Q: The target is a GIY-YIG nuclease family protein from Phocaeicola, possibly just one domain of it, and the binder is a nanobody.

Target sequence: MLKEEHWSRLIKYLDKDNNDISPEINSIPDNKGGVYIFFIVGPTLPFIERYIAYIGRAQSTPYQNIRKRVKEYLRESNKVNGRHKIVELFKHWKDYLYLMYFECEDNERIVQLEGYLIHSILPPFNDDIPYKIEIKTPQKAF

Starting nanobody: EVQLVESGGGVVQPGGSLRLSCVASRISKNIIVDAWYRQTPGNQRDWLATIQRNGRLSYADSVKGRFTVSRDNAKNTVYLQMNSLRPEDTALYYCRDNTGPYWGQGTLVTVSS

Co-folded model of the target and the binder:
């Protein structure tokens, strides 16, 4: 159904040399907001094919979108003052990072969906777990 | 189980064209063929193009303007039209569905004078 929302395919985050952003990241729209999930994927995780490491959002604005926002994480991981858990995620797992995203143009729904997912999953590399959030189950995210 | 069969590879001169096909069997509502990759010996696979469920197209810079991806929903087939082929396009070509992780055997394209 063309109106049904779907999560994207799994996209490797870094290129084949694990030094730069994968060219496949350019398949992500540069004019859409949404929610994205970083997964750790690899044979070193017993019983888990895909481990949800981090959940984030990109608001839909003239200056922000999913593609731009996800690219910022590599730069942040290399900064002296980068967020501690992002730096730790990349320090240990950068070669195994994959991404999925869900497009949404409603910035309020984007915030609600991200908060719902973080609260429900408690990803280990998110710094802040929402302790007060109005949960509205997103009907089209699943 | 989804089964993907790539075909249409062959030997072609530089500047030539080929059209690759990817036929999918046992496609369910939630499974769609959506991407093309290629691999040269000794290297990991390179992403070439994505055709999203809503028809949005994306291409790697190395093939943009020369390659075109399309989908025929009636035949459960995805195509890669390759024009202005160069020797560096020589590779084994693969399609993927959105659920991967498995790779098929691929179809070999050789561009040589």
């Amino acid at each position: 159904m063309l109106k049904e929302e779907h999560w994207s395919r799994l996209i490797k985050y870094l290129d084949k040399d694990n030094n730069d952003i994968s060219p496949e990241i350019n398949s992500i729209p540069d004019n859409k907001g949404g929610v994205y999930i970083f997964f750790i994927v690899g044979p070193t995780l017993p019983f888990i094919e895909r481990y949800i490491a981090y959940i984030g959002r990109a608001q839909s604005t003239p200056y922000q979108n999913i593609r731009k926002r996800v690219k910022e994480y590599l730069r942040e991981s290399n900064k002296v003052n980068g967020r501690h858990k992002i730096v730790e995620l990349f320090k240990h797992w950068k070669d195994y990072l994959y991404l999925m995203y869900f497009e949404c143009e409603d910035n309020e729904r984007i915030v609600q969906l991200e908060g719902y997912l973080i609260h429900s999953i408690l990803p280990p590399f998110n710094d802040d777990i929402p302790y007060k959030i109005e949960i509205k189950t997103p009907q089209k995210a699943f | 189980e989804v089964q993907l069969v790539e075909s249409g590879g062959g030997v072609v001169q530089p500047g030539g064209s080929l059209r690759l096909s990817c036929v999918a069997s046992r496609i369910s509502k939630n499974i769609i063929v959506d991407a093309w990759y290629r691999q040269t010996p000794g290297n990991q696979r390179d992403w070439l193009a994505t055709i999203q469920r809503n028809g949005r197209l994306s291409y790697a810079d190395s093939v943009k303007g020369r390659f075109t991806v399309s989908r025929d929903n009636a035949k459960n087939t995805v195509y890669l039209q390759m024009n202005s082929l160069r020797p560096e396009d020589t590779a084994l070509y693969y399609c993927r569905d959105n659920t991967g992780p498995y790779w098929g055997q691929g179809t070999l394209v050789t561009v040589s004078s």

Where do they meet?

A: The nanobody starts out against the target's Arg9, its helical residues Pro23, Glu24 and Ser27, and nearby Pro29. Numbering runs sequentially along each chain, without an antibody scheme. All structures and binding effects here come from prediction rather than measurement.

Q: What happens with arginine in place of the nanobody's Ser58 and isoleucine in place of Thr99?

A: Ser58, in CDR2, rests against target Ser27, and Thr99, in CDR3, grazes target Arg50. This variant is predicted to bind worse than the starting design, which remains the reference, the best so far. No reliable pose emerges. Arginine may crowd the helix, but either substitution could be responsible.

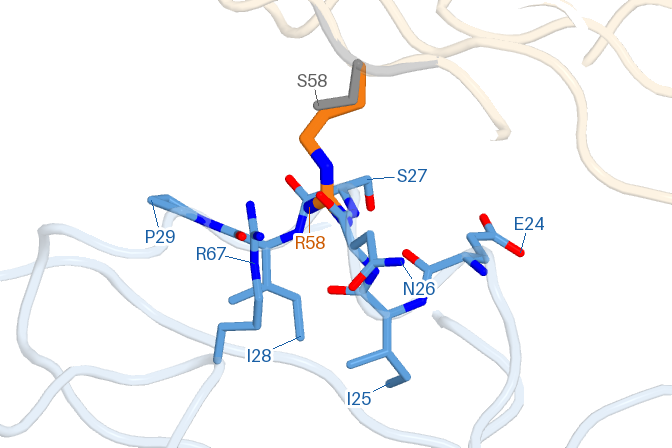
Arginine in place of Ser58 near target Asn26, Ser27 and Pro29, with the old side chain gray, the new one orange and target residues blue. Dashes in these pictures mark polar contacts in a single prediction; only those that persist from model to model count as bonds in the text.

Q: And lysine in place of Asp34?

A: This CDR1 aspartate forms a salt bridge with target Arg9. The variant is predicted to bind worse and is dropped. Its placement is uncertain, but reversing the charge presumably turns attraction into repulsion.

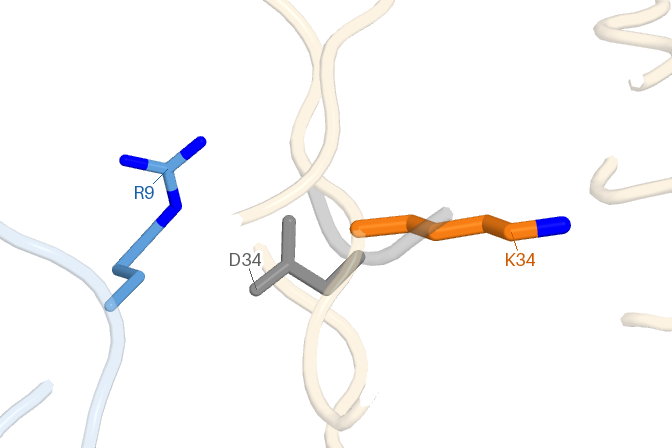
Lysine in place of Asp34, with target Arg9.

Q: What about tyrosine in place of Arg56 with leucine in place of Pro101?

A: Arg56, in CDR2, touches target Pro29 and pairs with Glu103, but lies near positively charged Lys32. Pro101, in CDR3, has no lasting contact. Predicted to bind better, this variant becomes the reference. Tyr56 lies against target Asp30 and hydrogen-bonds to it, while Leu101 stays clear. The nanobody's Gln52 loses its hydrogen bonds, and Ser58 gains one to the backbone of target Asn26. Relief of repulsion may help, though neither substitution is tested alone.

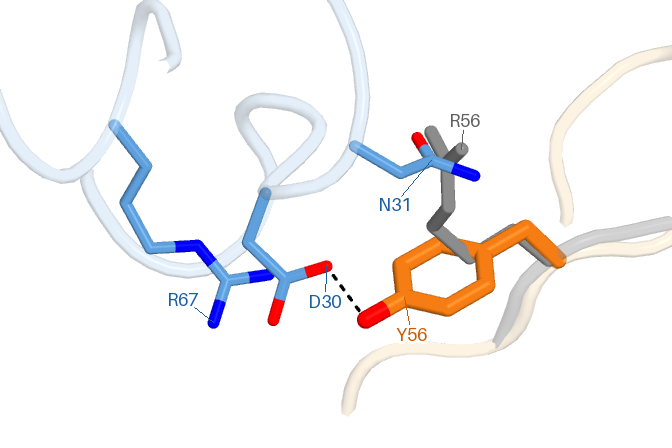
Tyrosine in place of Arg56, with target Asp30, Asn31 and Arg67.

Q: How does asparagine in place of Gly100 fare?

A: Gly100, in CDR3, only brushes target Arg9. The variant is predicted to bind far worse, so glycine stays. No dependable pose is found; with these neighbours, the loop may need glycine's small size or flexibility.

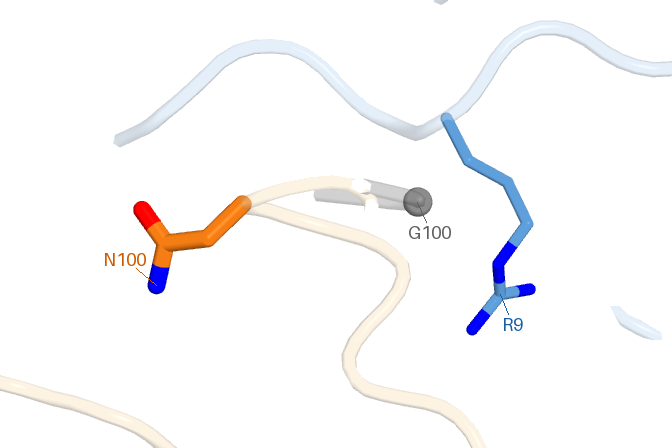
Asparagine in place of Gly100, with target Arg9.

Q: And glycine in place of Lys29?

A: This CDR1 lysine pairs with target Glu4 in the starting design but has no stable partner in the reference. Predicted binding is about the same, and the reference stands. Glycine makes no contact either, suggesting the side chain contributes little here.

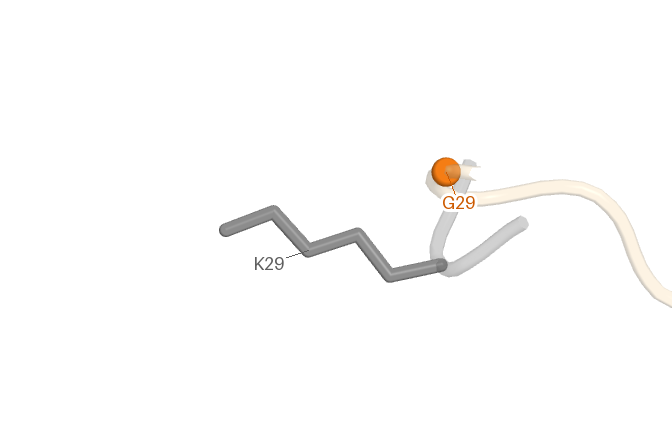
Glycine in place of Lys29, with no target residue close enough to show.

Q: What does proline in place of Asn98 do?

A: Asn98, in CDR3, touches and hydrogen-bonds to target His6. With proline, the nanobody is predicted to bind far worse, so asparagine stays. The pose is unresolved. Proline lacks the amide side chain and constrains the backbone, and either could matter.

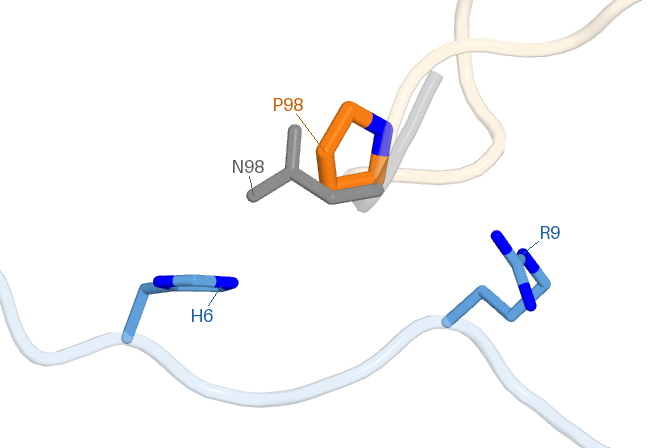
Proline in place of Asn98, with target His6 and Arg9.

Q: Suppose there is asparagine in place of Asp34 and leucine in place of Gly100?

A: Asp34 pairs with target Arg9, which Gly100 grazes. The pair is predicted to bind far worse and is discarded. There is no trustworthy pose, and lost charge cannot be separated from added bulk as the cause.

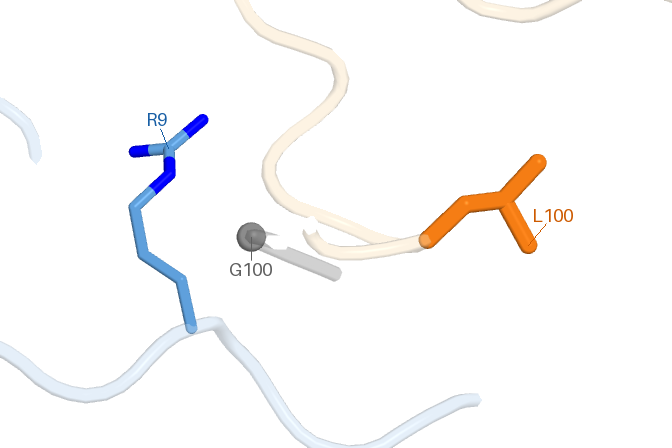
Leucine in place of Gly100, with target Arg9.

Q: What about histidine in place of Gln52?

A: Gln52, in CDR2, leans on target Pro29. This variant is predicted to bind far better and takes over as the reference. His52 keeps that contact and hydrogen-bonds to the backbone of target Ser27. The nanobody's Ser58 moves its hydrogen bond to that same residue, and Tyr56 reaches target Asn31. The rigid ring probably suits the proline surface while positioning a hydrogen-bond donor.

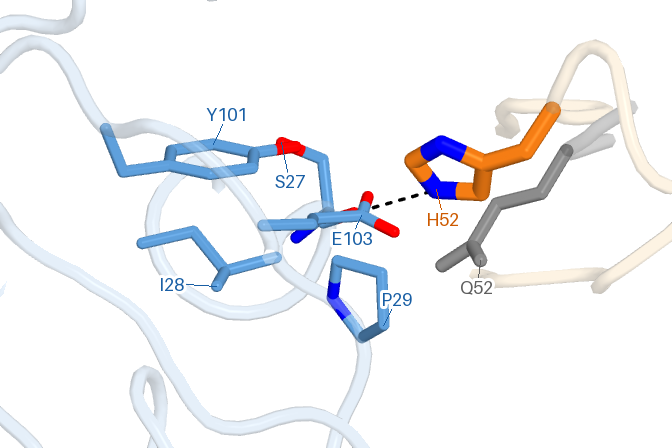
Histidine in place of Gln52, with target Ser27, Pro29 and Tyr101.

Q: With His52 present, how does asparagine in place of Gly100 do?

A: Gly100 still skims target Arg9. Again the variant is predicted to bind far worse, with no settled pose, and glycine stays. The CDR2 change apparently does not help CDR3 accommodate asparagine.

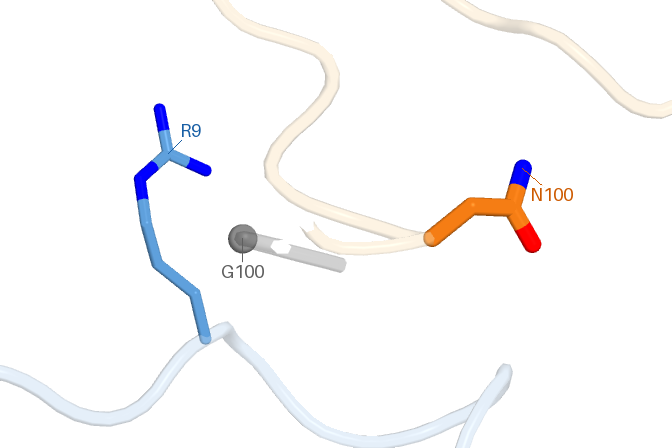
Asparagine in place of Gly100, beside target Arg9.

Q: And glutamate in place of Asp97?

A: Asp97, in CDR3, has only marginal contact with target Arg9. The variant is predicted to bind worse and is set aside. Glu97 hydrogen-bonds to Arg9 through its own backbone, so the contacts do not explain the decline.

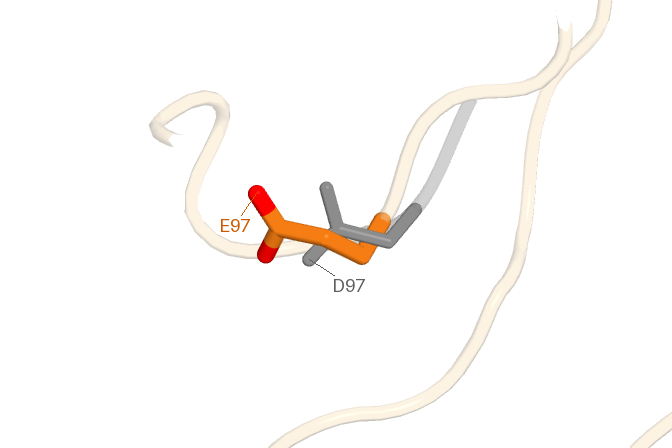
Glutamate in place of Asp97, with no target residue close enough to show.

Q: What about glutamate in place of Asn98?

A: Asn98 now just brushes target Arg9. Glutamate is predicted to make the nanobody bind far worse and is not kept. No convincing pose appears. Since proline also fares badly, asparagine may help shape the loop.

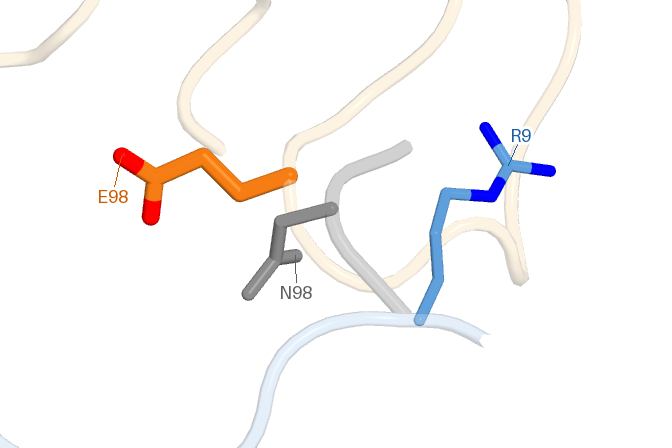
Glutamate in place of Asn98, with target Arg9.

Q: What follows from valine in place of both Arg96 and Thr99?

A: Arg96, in CDR3, presses against target Arg9 despite their like charges, and Thr99 grazes it. This variant is predicted to bind far worse, leaving the reference unchanged. Val96 hardly reaches Arg9, while Val99 touches target Glu5 and forms a backbone-to-backbone hydrogen bond with Arg9. Those contacts give no clear explanation, though two branched, nonpolar side chains may suit this charged patch poorly.

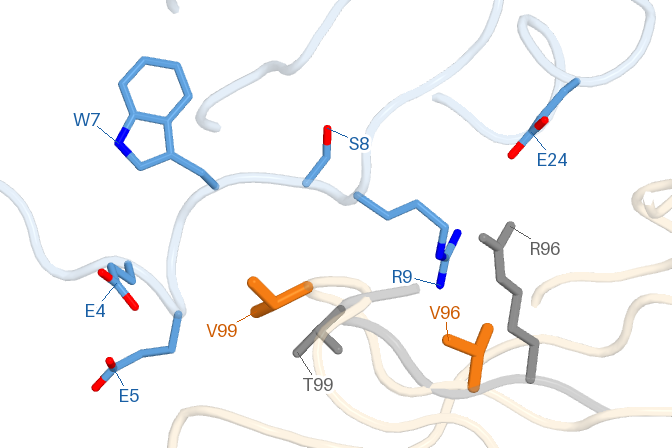
Valine in place of Arg96 and Thr99, with target Glu5, Arg9 and Glu24.

Q: Take serine in place of Asn30, glutamine in place of His52, alanine in place of Ser58 and asparagine in place of Gly100. What then?

A: Asn30, in CDR1, touches target Glu5. His52 and Ser58 hydrogen-bond to the backbone of target Ser27, and Gly100 brushes Arg9. The combination is predicted to bind far worse and is dropped. Its pose is undetermined. Glutamine at 52 and asparagine at 100 are each unfavorable in earlier comparisons, so both may contribute.

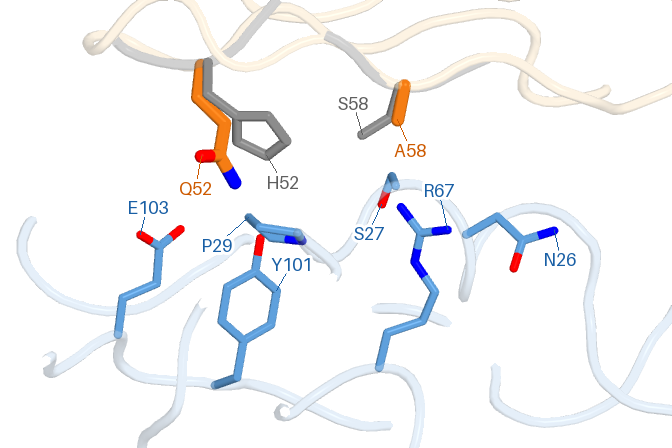
Glutamine in place of His52 and alanine in place of Ser58, with target Asn26, Ser27 and Pro29.

Q: And arginine in place of Thr50 with asparagine in place of Tyr56?

A: Thr50, in CDR2, lightly touches target Arg9 and Ser27. Tyr56 lies against target Pro29 and Asn31 and hydrogen-bonds to Asp30. Predicted to bind far worse, the variant is not retained. Without a credible pose, repulsion from Arg9 and loss of the ring's contacts are only possible explanations.

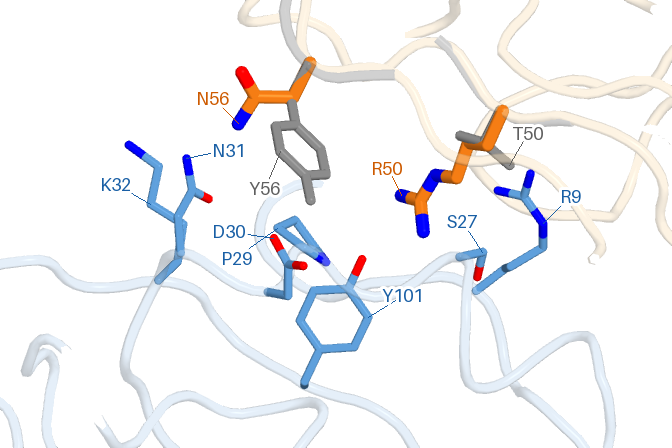
Arginine in place of Thr50 and asparagine in place of Tyr56, with target Arg9, Ser27 and Asp30.

Q: What about arginine in place of Tyr56, alanine in place of Arg96, glutamine in place of Thr99 and asparagine in place of Gly100?

A: Tyr56 spans target Pro29 to Asn31, Arg96 lies against target Arg9, and Thr99 and Gly100 graze Arg9. Together these are predicted to bind better, and the variant becomes the reference.

The pose shifts. Arg56 touches target Pro29 and hydrogen-bonds to the Ser27 backbone, contacts His52 gives up. Gln99 hydrogen-bonds to target Arg50, and Asn100 to target Arg9 and the Leu10 backbone. Ala96 scarcely touches Arg9, while the nanobody's Asp34 and Ala35 close against it. Removing Arg96's bulk and charge may let Asn100 fit, but no single substitution can be credited.

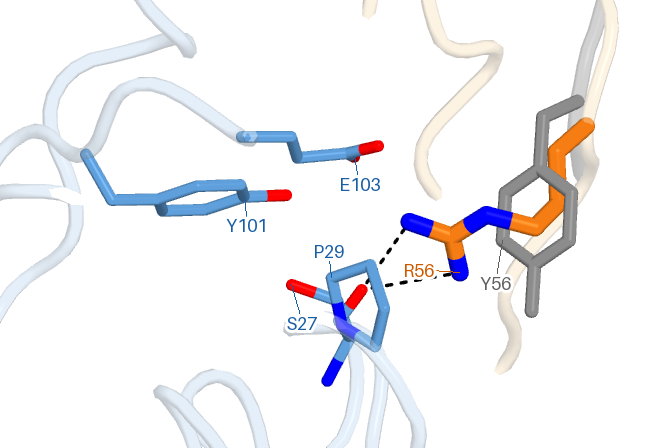
Arginine in place of Tyr56, with target Ser27, Pro29 and Glu103.

Q: How about serine in place of Asn30, glutamate in place of His52, arginine in place of Ala96 and threonine in place of Gln99?

A: Asn30 has no persistent contact, His52 rests on target Ser27, Ala96 skims target Arg9, and Gln99 hydrogen-bonds to target Arg50. The variant is predicted to bind far worse, so the reference holds. No firm pose results. Asn100 again fares badly alongside Arg96 and Thr99, though Glu52 or Ser30 could also be responsible.

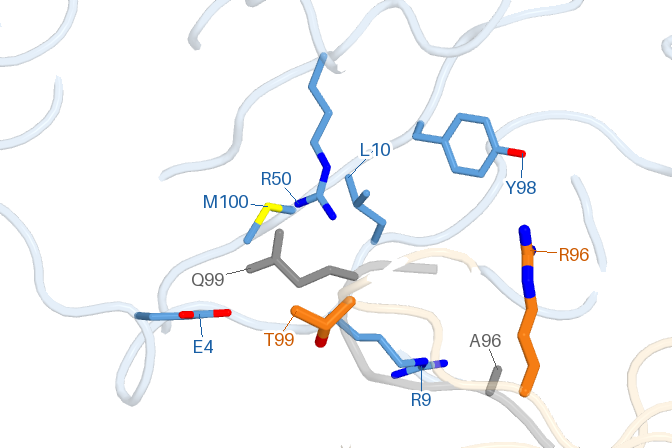
Arginine in place of Ala96 and threonine in place of Gln99, with target Arg9, Leu10 and Arg50.

Q: And aspartate in place of Gly55?

A: Gly55, in CDR2, makes no regular contact. Binding is predicted to be essentially unchanged, and glycine stays. Asp55 also finds no steady partner, probably explaining the tolerance, while the nanobody's Arg53 moves from target His6 to Glu5.

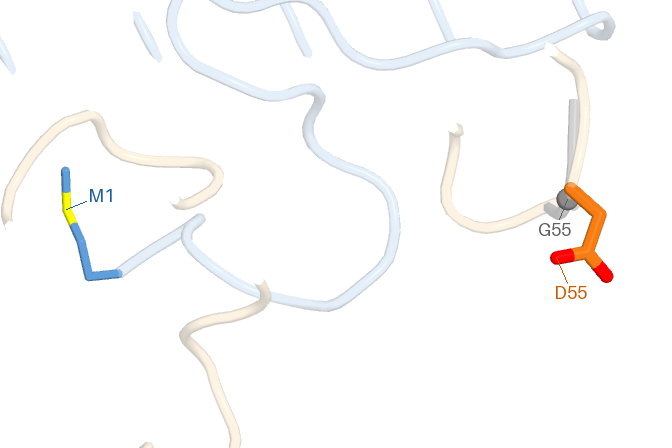
Aspartate in place of Gly55, with target Met1.

Q: Which design is best overall?

A: The one with His52, Ala96, Gln99, Asn100 and Leu101, and with the original Arg56 restored. It is predicted to bind far better than the starting nanobody, with a confidently modelled interface.

Final sequence: EVQLVESGGGVVQPGGSLRLSCVASRISKNIIVDAWYRQTPGNQRDWLATIHRNGRLSYADSVKGRFTVSRDNAKNTVYLQMNSLRPEDTALYYCADNQNLYWGQGTLVTVSS

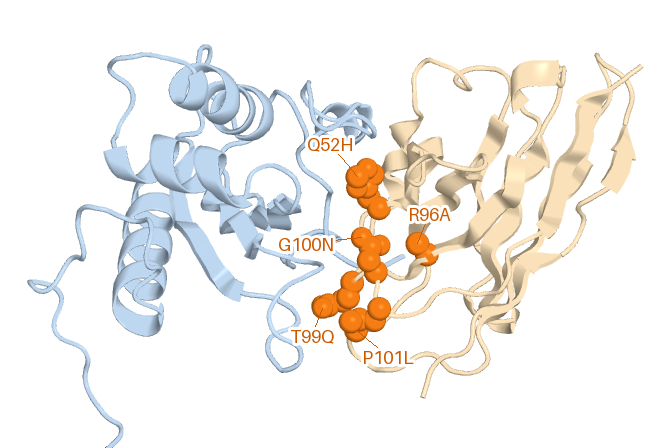
The final complex, with the target pale blue, the nanobody pale orange and side chains that differ from the start as orange spheres.

Q: What does this target want from a binder?

A: Around target Arg9, the predictions favor an acidic partner, Asp34, and a polar CDR3 that retains Asp97 and Asn98. Small Ala96 and the amides Gln99 and Asn100 are favored as a set, introduced alongside Arg56, with hydrogen bonds reaching target Arg9, Leu10 and Arg50.

At the target's helix, the nanobody's framework Tyr37 and Trp47 supply aromatic contacts, though neither is varied. Near target Ser27 and Pro29, the predictions favor histidine at nanobody position 52, a small serine at 58, and tyrosine or arginine at 56, depending on the pose. Positions 29 and 55 appear tolerant.

They argue against positive charge at 34, glutamate at 97, proline or glutamate at 98, and replacing Gly100 while Arg96 and Thr99 remain.